Side-chain chemistry at an antibody interface with a Sulfurospirillum protein

The site poses a problem of mixed chemistry: an antibody must meet a helix bearing both acidic and basic side chains, then follow the chain through a short loop into a strand, where backbone groups offer hydrogen bonds. The target is a thiamine-binding protein domain-containing protein from Sulfurospirillum, possibly a single domain of it. All structures and binding outcomes here are computed, not measured.

Target sequence: MSVLMEFSMFPLEGEGSISADVARIVEMVHKSGYSYKLTPMSTVVETPTMSEALKLVEEAYALLEACGRVYACLKFDIRANREDGMHQKIESVQNKLDCLITI

Starting antibody Fv: VH: EVQLQQSGTVLARPGTSVKMSCKASGYDFIDYSMHWVKQRPGQGLEWIGSIDPYRGTTNYKQKFKGKAKLTAVTSASTAYMEVNSLTNEDSAVYYCTRFFFEGDEDYWGQGTLVTVSA VL: DIQMTQTTSSLSASLGDRVTIGCRASQDIRKLANWYQQKPDGAVRLLIYYADRLQSGVPSRFSGSGSGTHFSLTISNLEQEDIGTYFCHQDFRTTDTFGSGTKLEIK

Here is the predicted structure of the unmutated complex.
Amino acid sequence: MSVLMEFSMFPLEGEGSISADVARIVEMVHKSGYSYKLTPMSTVVETPTMSEALKLVEEAYALLEACGRVYACLKFDIRANREDGMHQKIESVQNKLDCLITI
Amino acid sequence: EVQLQQSGTVLARPGTSVKMSCKASGYDFIDYSMHWVKQRPGQGLEWIGSIDPYRGTTNYKQKFKGKAKLTAVTSASTAYMEVNSLTNEDSAVYYCTRFFFEGDEDYWGQGTLVTVSA
Amino acid sequence: DIQMTQTTSSLSASLGDRVTIGCRASQDIRKLANWYQQKPDGAVRLLIYYADRLQSGVPSRFSGSGSGTHFSLTISNLEQEDIGTYFCHQDFRTTDTFGSGTKLEIK
């Protein structure tokens, strides 16, 4: 089982620093030990189960709990018997193109 | 360019305290936790603890709880470590370090030598 | 605290050799094990992160492997500049731990 989650979460209100809040969410994802990558818009993380992905979402929100308003986007690509889905998906698209894409 | 500049060598007597500093430049200080590492002469690296300068939270290796105190002054981009009740076992080089994230480099201060002697 | 155990404290090898240094975590840390090099002058740098990912600027003769509780660092085609002490490290969850180190000497 492979759950590839793309998510972003950040405060819309509060006196803090958005960049520092997002950095702490990324740090939490890093310390979880799951494979992840940063994109300009989001964090992509791969977990063995949906439950583990959702726990990361709960932990991310806990870091922003003192903020008055939080915005989040979550996307999932779930597939049985997949490993390293983070890189396989990019490579599959590249193999079907007649040009190189920037990753 | 990221730099971590640590305070100078300390000669201290047993039973006293020492407070050392680590001034960060070249990055946004509140975006990264600061870590402290001890190395006795001829020995390995030993993690002491970390401070999140944005949240003010600290984590310590169990043996350093109550022994080391980590603080930070965000307006000065400076982290501090105080080691109390000094003994000969506290004689070491102490490093501050900003550990890596994915795609980032680790950065280490030059170290602060603390020598405890009667 | 999670213990990181390096059973080999020192290792002597020849130029061009392939060496492997092991490290064991006291609990499952997934792949969150890292390898640091400390050169004889005291300078420390990261070599490998997330068990098997090569840090930027580090020669490709360094590689890592492992997951769960068993991890290793391999140096192929050993060079004189590889003299130093190698530490495994974990940064899983709240606290960090270094292994005791493996000193590499070239004869």

Binder residues are marked HC (heavy chain) or LC (light chain), and unmarked residues belong to the target. Numbering is sequential along each chain. Initially, the HC loops cover the helix from S19 to H30 and reach the strand at Y36 and K37, while the LC loops surround H30 to S35. Each step is compared with the parent, the best design so far.

Step 1. HC D52N, HC Y54M, HC F101D and LC R53Q are introduced together. In the parent, HC D52 forms a salt bridge with R24, and HC Y54 packs from G16 to R24, hydrogen bonding to D21 and the S17 backbone. HC F101 lies against E27, and LC R53 bonds to S35. The substitutions sharply lower predicted affinity. No reliable pose emerges, so the cause is uncertain, but neutralizing the partner of R24 and placing an acid near E27 are both plausible penalties.

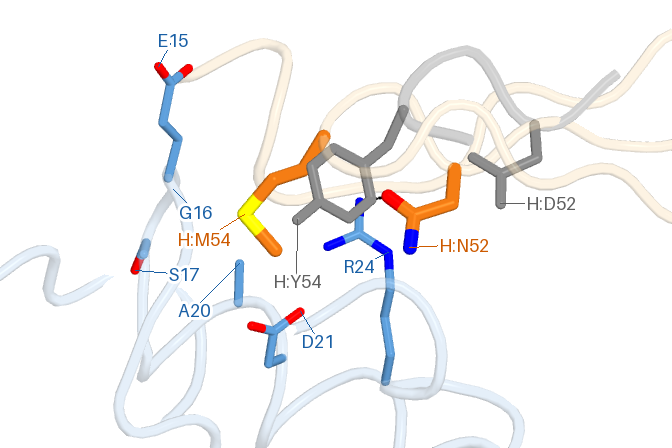
HC Y54M and HC D52N near target S17, A20, D21 and R24, with old side chains gray, new ones orange and target residues blue. The close-ups each come from a single predicted structure, whose polar contacts are dashed; a bond that most other predictions lack is treated as absent in the text.

Step 2. The substitutions are HC D31E, HC P53F, LC R30F and LC R93K. HC D31 hydrogen bonds to S19, HC P53 grazes R24, LC R30 bonds to Y34 and the S32 backbone, and LC R93 bonds to K31 through its backbone. The set is expected to weaken binding greatly. The complex cannot be modelled with confidence. Phenylalanine cannot supply the side-chain hydrogen bonds of LC R30, which may contribute.

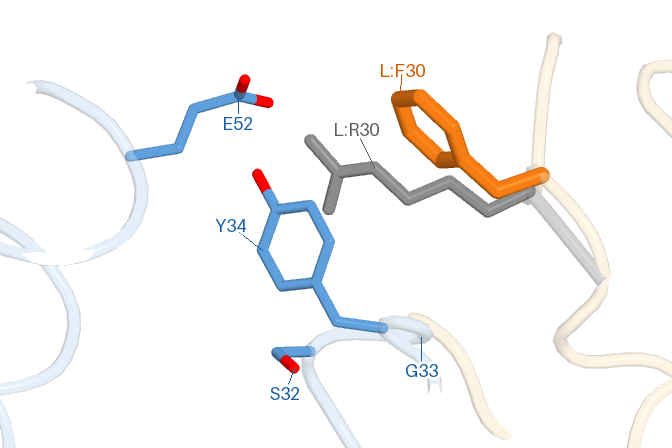
LC R30F, overlaid on the parent's pose, near target S32, G33, Y34 and E52.

Step 3. HC I30T alters a residue that packs on A20, and LC L32S one that lies against H30, K31 and G33. According to the prediction, the pair makes the binder better at holding the target. HC T30 only brushes A20, but LC S32 bonds to the G33 backbone, and HC F99 now packs on E27, H30 and K31. LC Y50 loses contact with S35. A smaller residue at LC 32 may let the helix end settle closer, although neither substitution is tested alone. This variant becomes the parent.

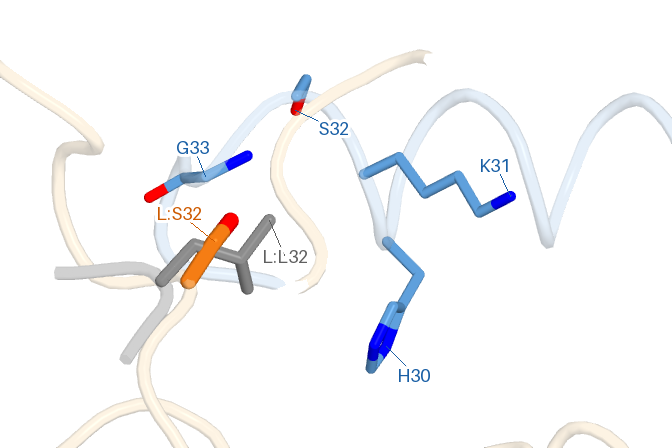
LC L32S beside target H30, K31, S32 and G33.

Step 4. HC D31G is paired with HC F101I. The CDR-H1 aspartate bonds to S19 and the A20 backbone, while the CDR-H3 phenylalanine covers A23, V26 and E27. The pair is likely to be highly detrimental to binding. No dependable pose is found. Glycine removes a polar anchor and isoleucine offers less flat surface, so either could loosen the hold on the helix.

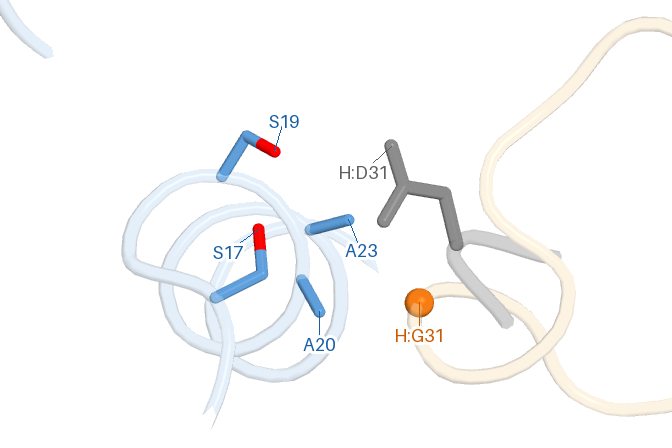
HC D31G near target S17, S19, A20 and A23.

Step 5. HC S33R replaces a hydrogen-bond partner of E27, and LC R93L changes a residue whose backbone pairs with that of K31. We would expect weaker binding than the parent's. The pose shifts: HC R33 merely grazes L63, LC L93 packs on M28, K55 and E59, and HC D31 loses S19 and A20. Arginine complements E27 in charge but may be too long for the space serine occupies.

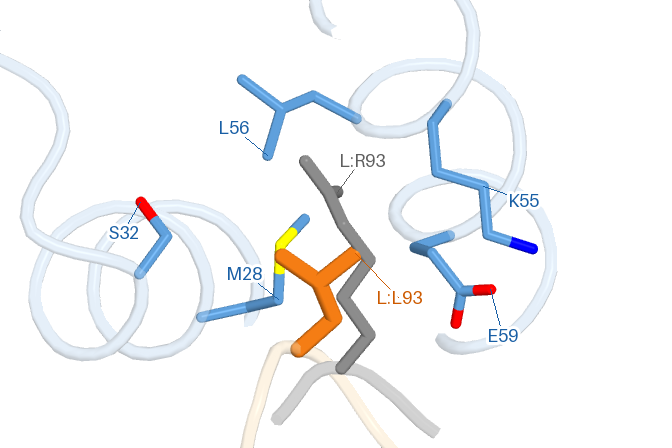
LC R93L, with the parent overlaid on the new pose, near target M28, K55 and E59.

Step 6. HC E102F is combined with LC R30K. HC E102 packs on Y36, forms a salt bridge with K37 and bonds to the L38 backbone, while LC R30 engages S32, G33 and Y34. Against the parent, the variant is predicted to bind far more weakly. Its placement is unresolved. Phenylalanine cannot reproduce the glutamate's polar contacts with the strand, and lysine, though positive, has fewer hydrogen-bond donors than arginine.

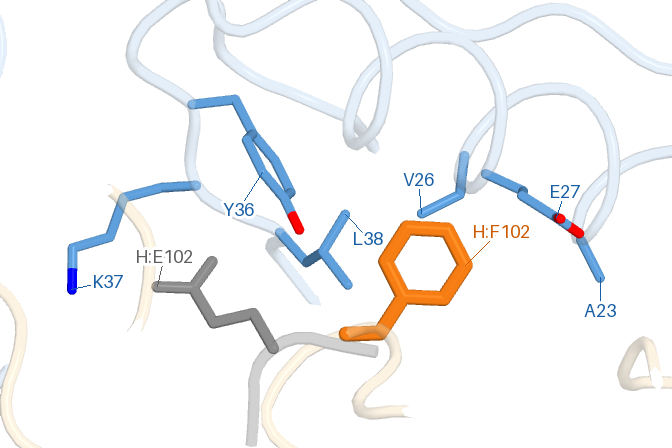
HC E102F, overlaid on the parent's pose, near target Y36, K37 and L38.

Step 7. HC F99L changes the ring resting on E27, H30 and K31, and LC S32A removes the hydroxyl beside the bonded G33 backbone. Introducing both lowers predicted affinity substantially. HC L99 makes no stable contact, and LC A32 only skims G33. HC E102 trades its K37 salt bridge for contacts with Y36 and L38, and LC Y50 leaves H30. The contacts do not establish which change accounts for so large a decline.

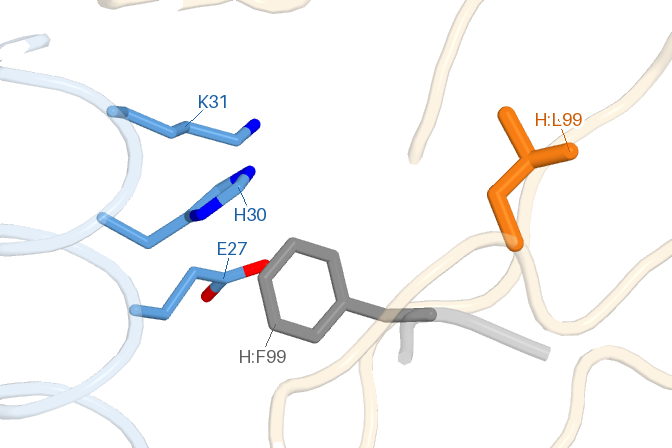
HC F99L near target E27, H30 and K31.

Step 8. HC F99W and LC R93K alter the ring on E27, H30 and K31 and the residue backbone-bonded to K31, respectively. They are expected to weaken binding. Both new residues keep those contacts, but HC F100 no longer packs on H30. The larger indole may crowd its neighbor away from the histidine. The parent is retained.

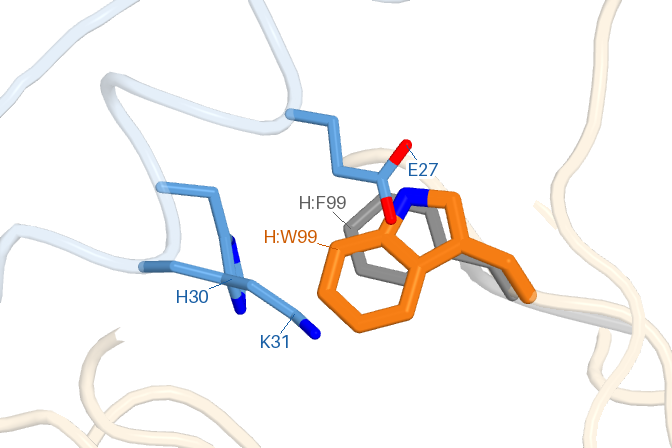
HC F99W near target E27, H30 and K31.

Step 9. This step makes HC D28G, HC Y54F, LC R53P and LC R93F. HC D28 grazes S19, HC Y54 bonds to S17 and D21, LC R53 bonds to S35 and the Y36 backbone, and LC R93 pairs with the K31 backbone. According to the prediction, the variant is much worse at holding the target. No credible pose results. Losing the tyrosine hydroxyl and the LC 53 guanidinium could weaken opposite ends of the interface at once.

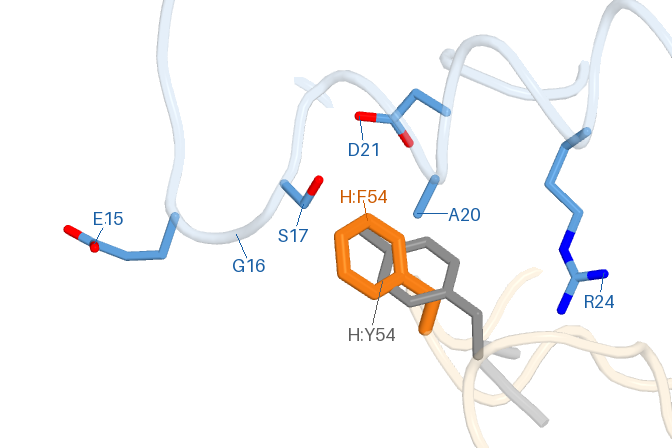
HC Y54F near target G16, S17, A20, D21 and R24.

Step 10. LC I29Q changes a residue at the fringe of G33. LC Y50H changes one that bonds to the H30, G33 and Y34 backbones and also packs on Y36. The pair is likely to be about neutral for binding. LC Q29 stays peripheral, while LC H50 retains G33 and Y36 packing and the Y34 bond. HC E102 gains L38 packing, HC D31 loses some contacts, and HC S33 loses its E27 bond. The tyrosine's full bonding network thus appears dispensable. The parent is unchanged.

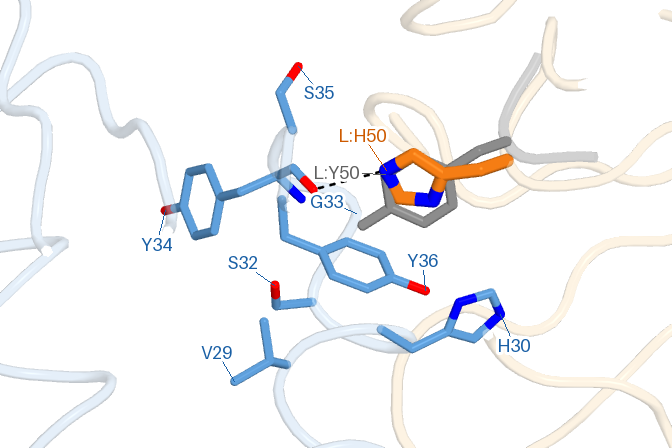
LC Y50H near target H30, G33, Y34, S35 and Y36.

Step 11. The substitutions are HC F99Y, HC F101L, LC S32A and LC R53N. The two phenylalanines cover the helix from A23 to K31, LC S32 bonds to G33, and LC R53 bonds to S35 and Y36. We would expect much weaker binding than the parent's. HC Y99 gains a bond to H30, but HC L101 reaches only E27, LC A32 barely meets G33, and LC N53 has no lasting contact. The shorter residues at HC 101 and LC 53 probably fail to span their sites.

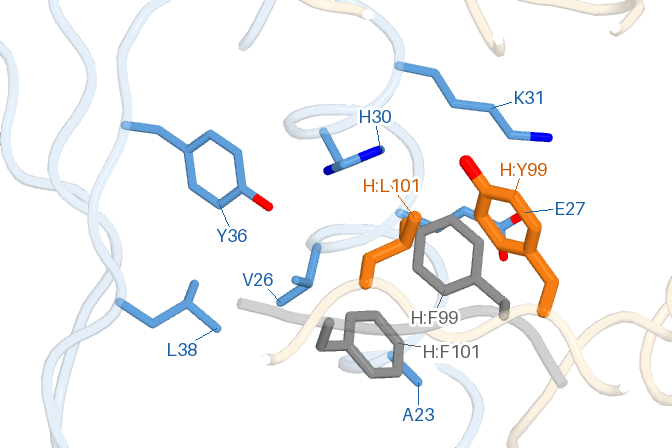
HC F99Y and HC F101L near target A23, V26, E27, H30 and K31.

Step 12. HC D52G, HC F99M, LC R30Y and LC D91E are made together. The original residues provide, in order, the R24 salt bridge, packing on E27, H30 and K31, bonds to S32 and Y34, and a bond to H30. Relative to the parent, the variant is modelled as binding far more weakly. LC E91 keeps its H30 bond, but HC G52 scarcely reaches R24, HC M99 disengages, and LC Y30 packs without hydrogen bonding. The HC Y54 bond to D21 and the HC E102 bridge to K37 also disappear. New polar contacts, including an LC D96 bridge to K31, apparently cannot compensate.

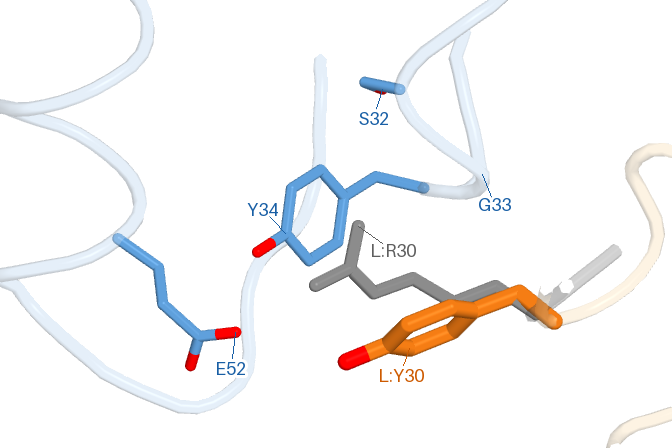
LC R30Y near target S32, G33, Y34 and E52.

Step 13. HC T30I restores the starting residue, alongside HC F99G, LC S32A and LC R93K. In the parent, HC T30 brushes A20, HC F99 packs on E27, H30 and K31, LC S32 bonds to G33, and LC R93 to the K31 backbone. Introducing the four raises predicted affinity. HC I30 regains A20 packing and a backbone bond to R24, LC K93 adds a second bond to K31, and the HC E102 backbone bonds to Y36. HC G99 has no steady contact, LC A32 only skims G33, and HC D52 sits near the like-charged E27. Neither the HC 99 ring nor the LC 32 hydroxyl is therefore essential. Glycine may let CDR-H3 adjust in a way that leucine in step 7 cannot, but no substitution is isolated. All four carry forward.

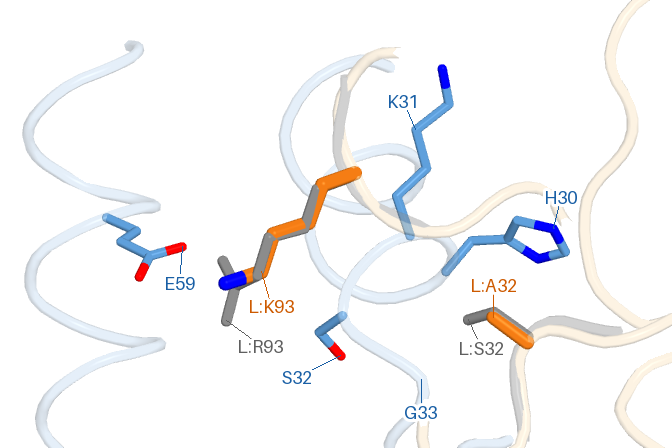
LC R93K and LC S32A near target H30, K31, S32 and G33.

Step 14. HC P53S changes a residue that lightly touches R24, and HC F100Y one that packs on H30. They are expected to weaken binding markedly. HC S53 has no steady contact, and HC Y100 nearly leaves H30. Bonds from HC E102 to L38, LC R53 to S35 and LC K93 to K31 are lost. The added hydroxyl may fit poorly, or removing proline may loosen CDR-H2.

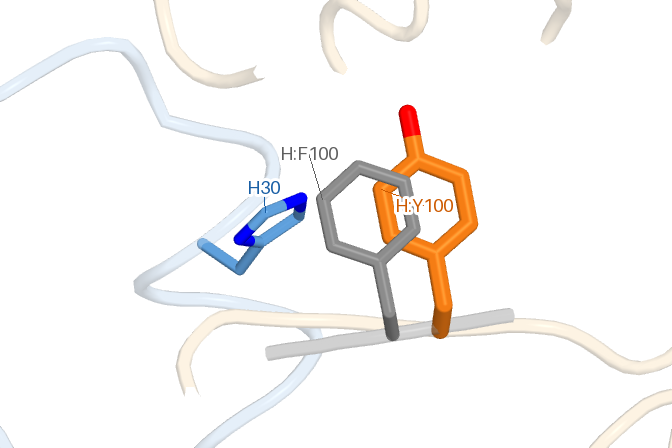
HC F100Y beside target H30.

Step 15. LC I29V trims a residue bordering G33, and LC Y50M replaces the ring that contacts H30, G33, Y34 and Y36. According to the prediction, the pair makes the binder better at holding the target. LC V29 remains peripheral, LC M50 packs on S35 and Y36, and LC R53 gains packing on K37. Flexible methionine may fit the start of the strand well enough to offset the lost hydrogen bonds, though valine could contribute indirectly. Both substitutions are kept.

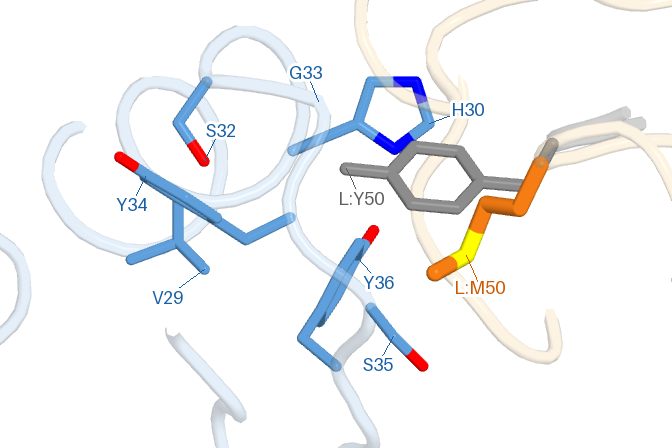
LC Y50M near target H30, G33, Y34, S35 and Y36.

The step 15 variant is the best overall, with a confidently modelled interface and much stronger predicted binding than the start. It carries HC F99G, LC I29V, LC L32A, LC Y50M and LC R93K.

Final design: VH: EVQLQQSGTVLARPGTSVKMSCKASGYDFIDYSMHWVKQRPGQGLEWIGSIDPYRGTTNYKQKFKGKAKLTAVTSASTAYMEVNSLTNEDSAVYYCTRGFFEGDEDYWGQGTLVTVSA VL: DIQMTQTTSSLSASLGDRVTIGCRASQDVRKAANWYQQKPDGAVRLLIYMADRLQSGVPSRFSGSGSGTHFSLTISNLEQEDIGTYFCHQDFKTTDTFGSGTKLEIK

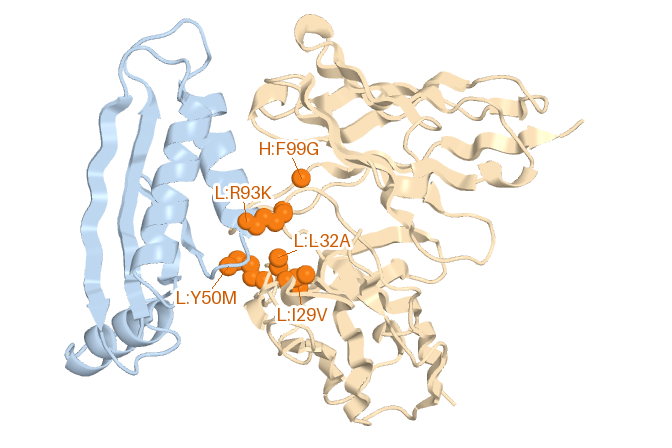
The whole final complex, with the target pale blue, the binder pale orange and side chains that differ from the start as orange spheres.

Along the helix, the predictions favor short polar partners, namely HC D31 for S19, HC S33 for E27 and HC D52 for R24. They also favor HC Y54, which both packs and hydrogen bonds at D21, and phenylalanines at HC 100 against H30 and HC 101 across A23, V26 and E27. At the loop and strand, they favor arginines at LC 30 and LC 53, glutamate at HC 102, an acid at LC 91 for H30, and an LC 93 backbone paired with K31. The best combination has small residues at HC 99 and LC 32 and flexible, nonpolar packing at LC 50.

Changes to avoid are added bulk at HC 33 or HC 99, aliphatic replacements for HC F101, and removal of the polar anchors. Because every step combines substitutions, these preferences are inferred from groups of changes and may depend on their context.